User: The target is a ShKT domain-containing protein from Nippostrongylus brasiliensis.

Target sequence: MQFFVLAAFVFAYASAYPNNCYDTVGTTQCSLHKAKGHCQTEVDQMQRMCPWTCGYCDRTCGDELPTSQCQNVRKNNICGKPTEINYYKKYCAMSCFWCEYKKRCYDRLEAVPNLCANYKAQGECKKDPSYMLEVCAKTCGFC

Starting minibinder sequence: GLAEALAGKSTDEIRRSYRQFRDTLDELREEYGPDKAADPDALYDFAGEKGASEDQRRIHYEFLRSMQ

All structures and binding outcomes here are computed predictions, with no measured affinities behind them.

What does Thr11His do to the binder?

Advisor: It is predicted to bind worse. In the starting design, Thr11 on the binder's second helix rests against the target's Tyr119 and Gln122, hydrogen bonding to Gln122 and, through its backbone, to Tyr119. With histidine there, no reliable binding position emerges. A small hydroxyl-bearing side chain probably fits this spot more easily than a ring.

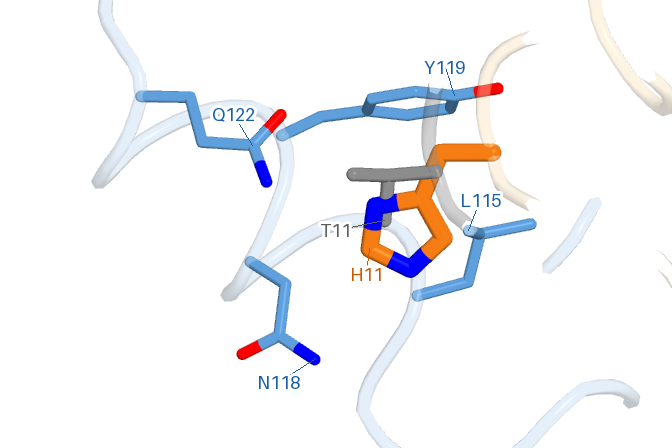
Thr11His is shown near target Leu115, Asn118, Tyr119 and Gln122, with the old side chain gray, the new one orange and target residues blue. Each close-up shows one of several predicted models, with close polar atoms joined by dashes; the text goes by what most predictions agree on, which may be fewer bonds.

User: What about Tyr32His?

Advisor: Predicted binding is about the same. The binder shifts on the target, but neither tyrosine nor histidine makes lasting contact from this position, further along the second helix. The starting design remains the running best.

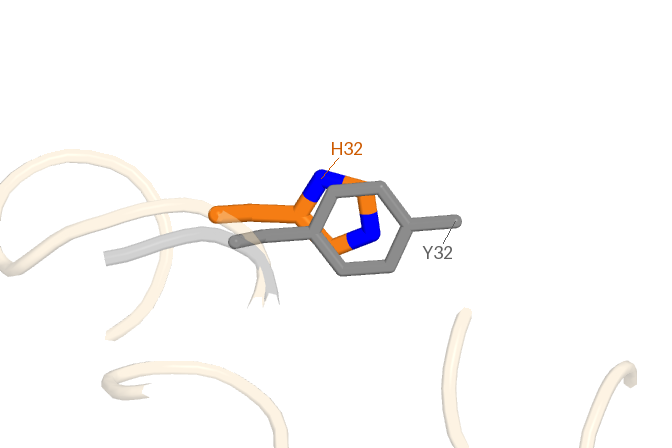
Tyr32His is shown with no target residue close enough to draw.

User: How does Arg15Leu + Arg19Lys fare?

Advisor: This variant is predicted to bind much worse. Binder Arg15 forms salt bridges with the target's Glu124 and Asp128, lies against Tyr131 and makes a backbone hydrogen bond to Tyr119. One helical turn along, Arg19 also pairs with Asp128. Leucine removes the charge at 15, while lysine keeps it at 19 with a shorter reach, and the placement becomes uncertain. Weaker pairing with this acidic patch is a likely cause, though the effects of the two changes cannot be separated.

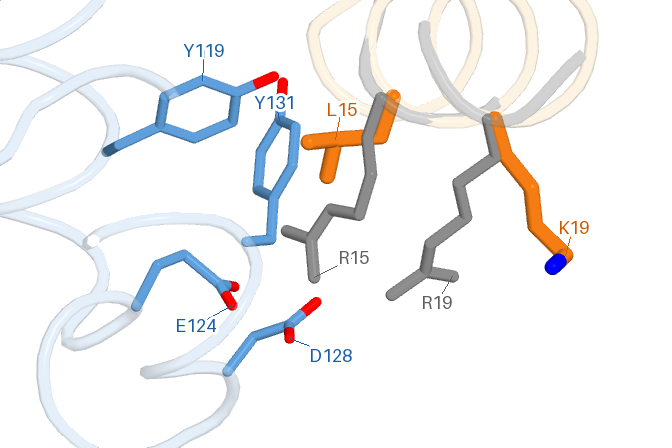
Arg15Leu + Arg19Lys is overlaid on the earlier pose, beside target Tyr119, Glu124, Asp128 and Tyr131.

User: What happens with Ile14Phe?

Advisor: The prediction is for much worse binding. Ile14, also on the binder's second helix, makes a hydrophobic contact with the target's Leu115. Phenylalanine is hydrophobic too, yet the variant has no dependable docking arrangement. Its larger, flat ring may not fit where the branched isoleucine does.

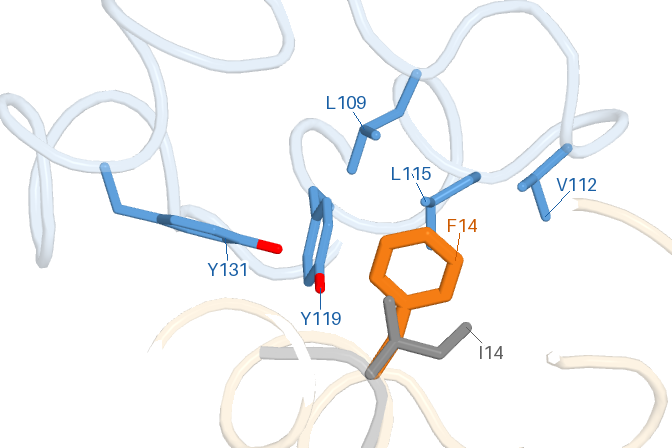
Ile14Phe is overlaid on the earlier pose, with target Leu109, Val112, Leu115, Tyr119 and Tyr131.

User: And Ile14Ala?

Advisor: It too is predicted to bind much worse, with no trustworthy model of the complex. Alanine's methyl group is probably too short to reach the target's Leu115. Together with the phenylalanine result, this suggests that size and shape matter here as well as nonpolar character.

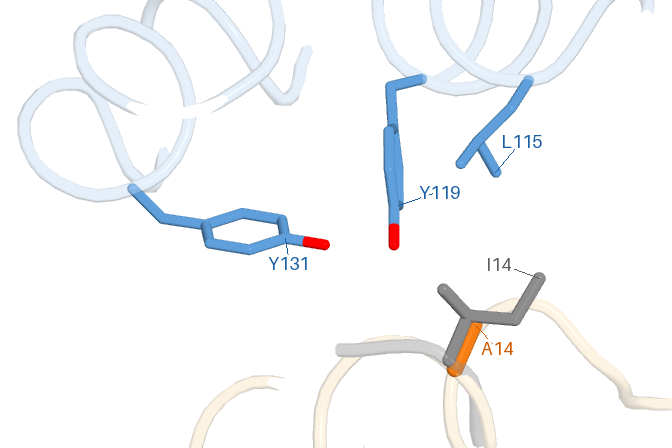
Ile14Ala is laid onto the earlier pose, near target Leu115, Tyr119 and Tyr131.

User: What does Ile14Asp give?

Advisor: Much worse predicted binding, again without a clear placement. Aspartate would put a negative charge where isoleucine meets the target's Leu115. Burying a charge against a hydrocarbon side chain is generally costly, which may add to the loss of the hydrophobic fit.

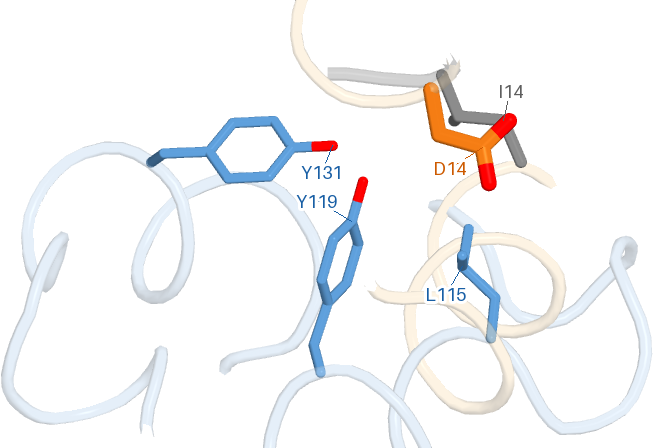
Ile14Asp is laid onto the earlier pose, near target Leu115, Tyr119 and Tyr131.

User: What is the result of Tyr18Ile?

Advisor: The binder is predicted to bind much worse. Its Tyr18, on the same helix face as Ile14 and Arg15, nestles against the target's Tyr131, Glu134 and Val135 and hydrogen bonds to Glu134. Isoleucine has neither the broad ring nor the hydroxyl, which plausibly explains why the variant finds no convincing position.

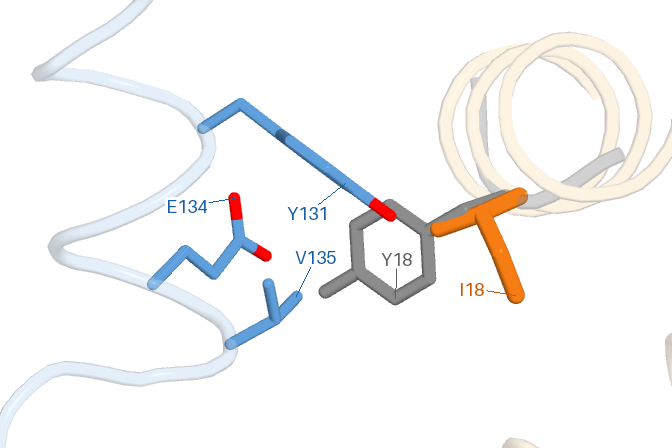
Tyr18Ile is superimposed on the earlier pose, beside target Tyr131, Glu134 and Val135.

User: How about Arg22Tyr?

Advisor: Predicted binding is much worse. Binder Arg22 sits one turn beyond Tyr18 and forms a salt bridge with the same target residue, Glu134. Tyrosine can donate a hydrogen bond but carries no positive charge, and the docking becomes unreliable. The charge pairing seems to matter here.

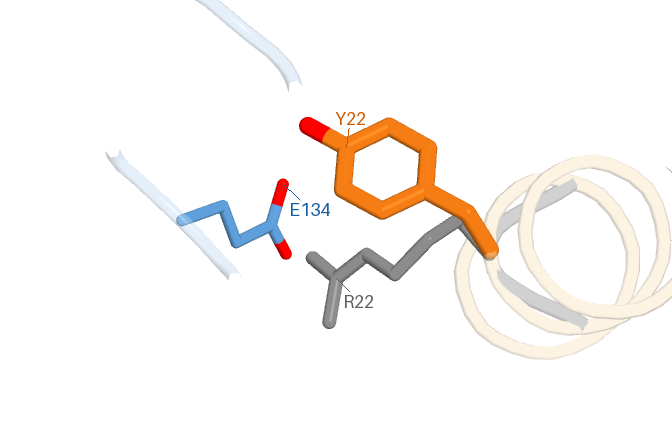
Arg22Tyr is superimposed on the earlier pose, next to target Glu134.

User: What comes of Tyr18Val + Asp41Asn?

Advisor: The pair is predicted to bind much worse, and its position on the target is unresolved. Valine is smaller still than isoleucine and is unlikely to replace Tyr18 against the target's Tyr131, Glu134 and Val135. Asp41, on the binder's fourth helix, has no persistent target contact to lose. The earlier result at 18 makes valine the likelier cause, but Asp41Asn is not tested alone.

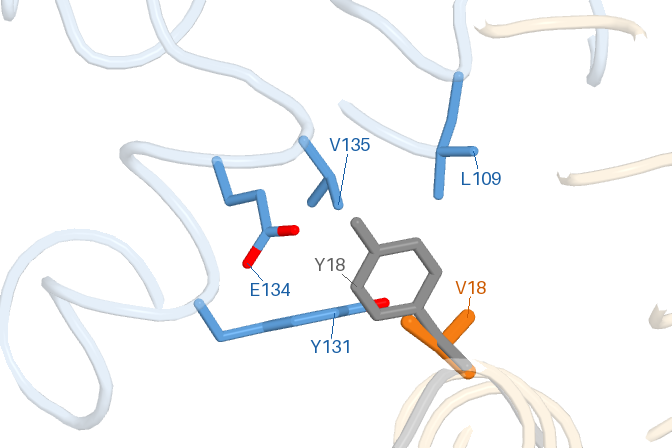
Tyr18Val is overlaid on the earlier pose, with target Leu109, Tyr131, Glu134 and Val135.

User: And Asp35Leu + Pro40Leu?

Advisor: This combination is predicted to bind much worse, with no credible bound arrangement. Neither Asp35 on the binder's third helix nor Pro40 on its fourth consistently touches the target, so contacts do not explain the result. Replacing a charged residue and a proline with leucines might disturb the binder's own fold.

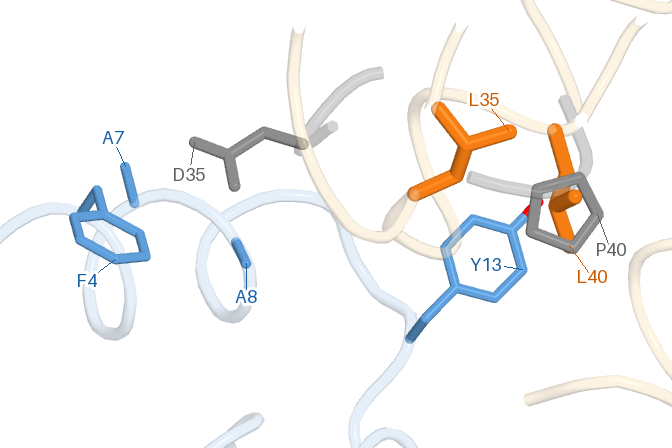
Asp35Leu + Pro40Leu is laid onto the earlier pose, with target Phe4, Ala7, Ala8 and Tyr13.

User: What does Arg15Phe do?

Advisor: It is predicted to bind much worse. Phenylalanine could in principle lie against the target's Tyr131 as arginine does, but it cannot form salt bridges with Glu124 and Asp128, and the modelled placement is doubtful. Changing Arg15 alone is thus enough for a large predicted loss, and both nonpolar replacements are consistent with a need for its charge.

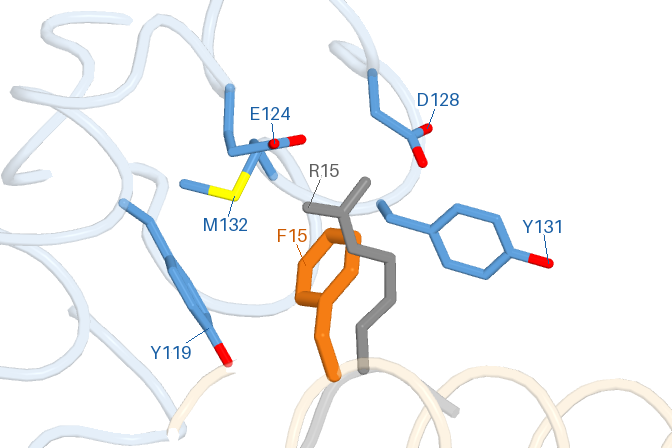
Arg15Phe is shown with target Tyr119, Glu124, Asp128, Tyr131 and Met132.

User: How does Lys36Glu + Tyr44Arg fare?

Advisor: It is predicted to bind much better and becomes the running best, so both changes carry forward. Positions 36 and 44, on the binder's third and fourth helices, make no sustained target contact before or after. The binder shifts, however: its Ala38 now meets the target's Val25, and its Met67 backbone hydrogen bonds to the target's Thr24. Binder Arg22 also comes near the target's Arg108, a like charge that would normally be unfavorable. The benefit appears indirect, perhaps arising from the binder's shape or charge distribution, and neither change can be credited alone.

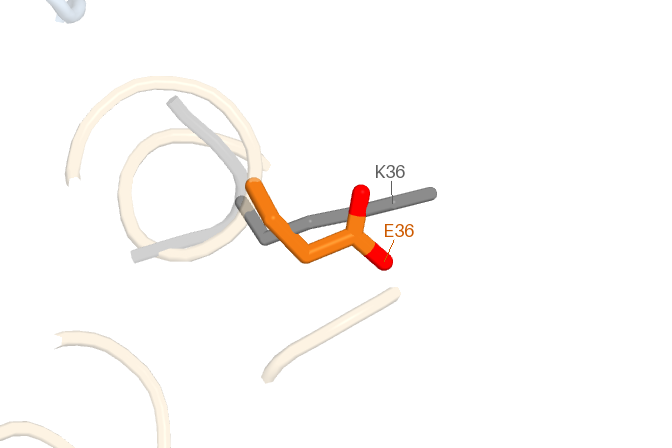
Lys36Glu is shown with the old binder laid onto the new pose and no target residue close enough to draw.

User: What does Asp55Glu do on that background?

Advisor: Predicted binding is essentially unchanged. The change keeps the negative charge and lengthens the side chain by one carbon, at a site on the binder's fifth helix where neither residue regularly meets the target. The running best keeps Asp55.

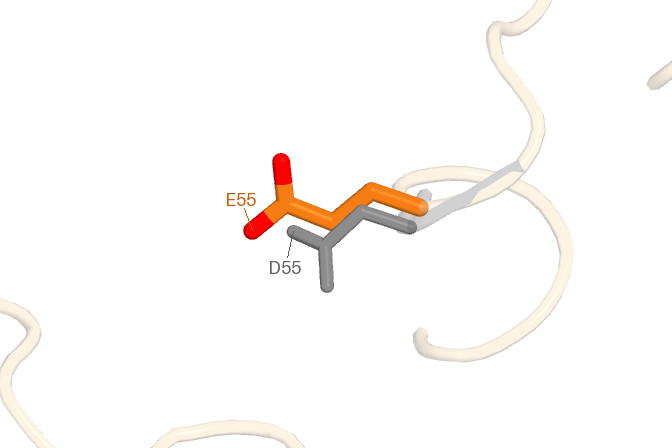
Asp55Glu is shown with no target residue near enough to draw.

User: What about Tyr18Phe + Arg22Gln?

Advisor: Against the running best, it is predicted to bind much worse. There, binder Tyr18 touches the target's Arg108 and Leu109 as well as Tyr131, Glu134 and Val135. Phenylalanine keeps these contacts except Leu109, but loses the hydrogen bond to Glu134. Gln22 removes the like-charge approach to Arg108, but only grazes Glu134, with no salt bridge. Binder Thr11 also stops resting on Gln122, and Arg15 loses its backbone bond to Tyr119. Both changes give up polar bonds to Glu134, a plausible reason for the result, though their shares are unknown.

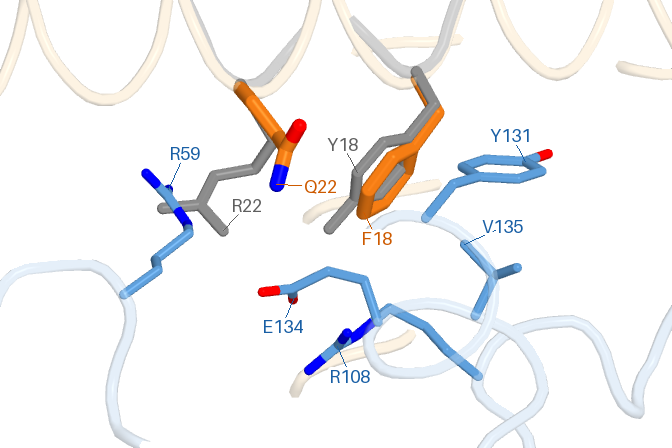
Tyr18Phe + Arg22Gln is shown with the old binder laid onto the new pose, near target Arg59, Arg108, Tyr131, Glu134 and Val135.

User: What happens with Ile14Gln?

Advisor: Binding is predicted to be much worse. Glutamine trades the contact with the target's Leu115 for a hydrogen bond to Tyr119, and the binder moves. Its Thr11 now lies against the target's Glu124, losing both its backbone bond to Tyr119 and its snug contact with Gln122. Binder Asp12 moves away from the like-charged Glu124. That relief and the new hydrogen bond apparently cannot make up for isoleucine's fit, which no replacement tried here matches.

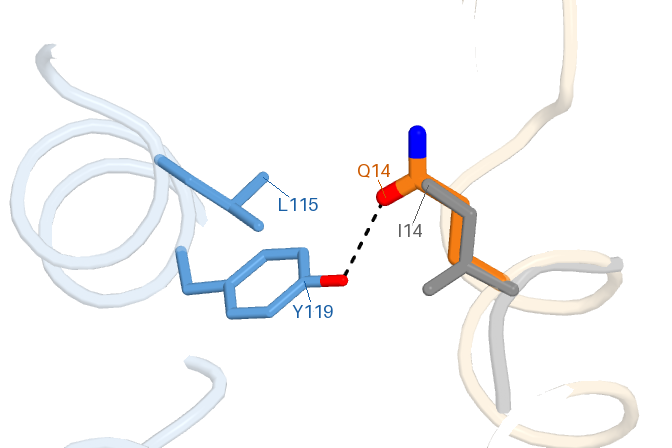
Ile14Gln is shown with the old binder laid onto the new pose, beside target Leu115 and Tyr119.

User: And Gln68Tyr?

Advisor: This variant is predicted to bind better and becomes the running best. At the binder's C-terminus, Gln68 touches the target's Thr24 and Val25 and hydrogen bonds to the Thr24 backbone. Tyrosine instead settles against Ala16, Tyr17 and Arg108, target loop residues whose surfaces can suit an aromatic ring.

The binder shifts too. Its Arg19 gains a hydrogen bond to the target's Asn77 and its Glu30 a salt bridge with Lys75, although Arg22 approaches the like-charged Arg74. Binder Tyr18, Pro34 and Ala38 lose contact with the target's Leu109, Tyr17 and Val25, respectively. The gain may come from the ring, the repositioning or both.

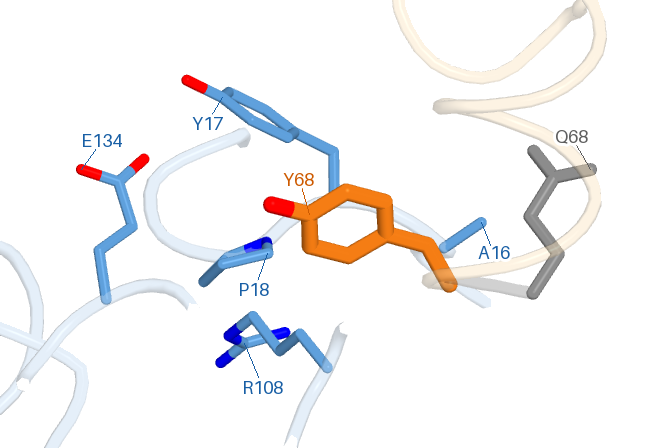
Gln68Tyr is shown with the old binder laid onto the new pose, near target Ala16, Tyr17, Pro18, Arg108 and Glu134.

User: Which design is best overall, and what does this target want from a binder?

Advisor: The best carries Lys36Glu + Tyr44Arg + Gln68Tyr. It is predicted to bind much better than the starting design, and its interface is modelled with confidence.

Final sequence: GLAEALAGKSTDEIRRSYRQFRDTLDELREEYGPDEAADPDALRDFAGEKGASEDQRRIHYEFLRSMY

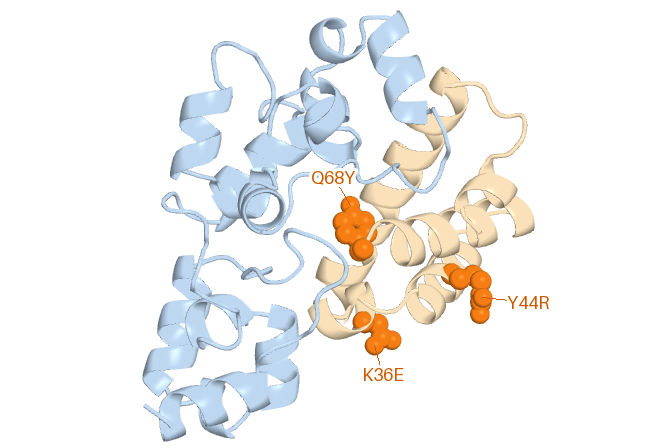
The final complex is shown with the target pale blue, the binder pale orange and the side chains that differ from the start as orange spheres.

The predictions favor keeping one face of the binder's second helix intact. That means a small polar threonine at 11 by the target's Tyr119 and Gln122, a branched hydrophobic isoleucine at 14 against Leu115, and arginine at 15 for Glu124 and Asp128. It also means tyrosine at 18, lying on Tyr131 and Val135 and hydrogen bonding to Glu134, and arginine at 22 to pair with Glu134. Arg19 supports the pairing with Asp128, though it is never changed alone.

Around this core, the predictions favor an aromatic residue at 68 against the target's Ala16, Tyr17 and Arg108, and Glu36 with Arg44 as an indirectly acting pair. In the final model, binder Asp26 and Glu30 also pair with the target's Arg74 and Lys75, respectively, although neither position is varied.

The predictions disfavor histidine at 11, larger, smaller or polar replacements at 14, loss of positive charge at 15 or 22, and aliphatic side chains at 18. They also disfavor leucines at 35 and 40 together, even though neither position makes steady contact in the starting design.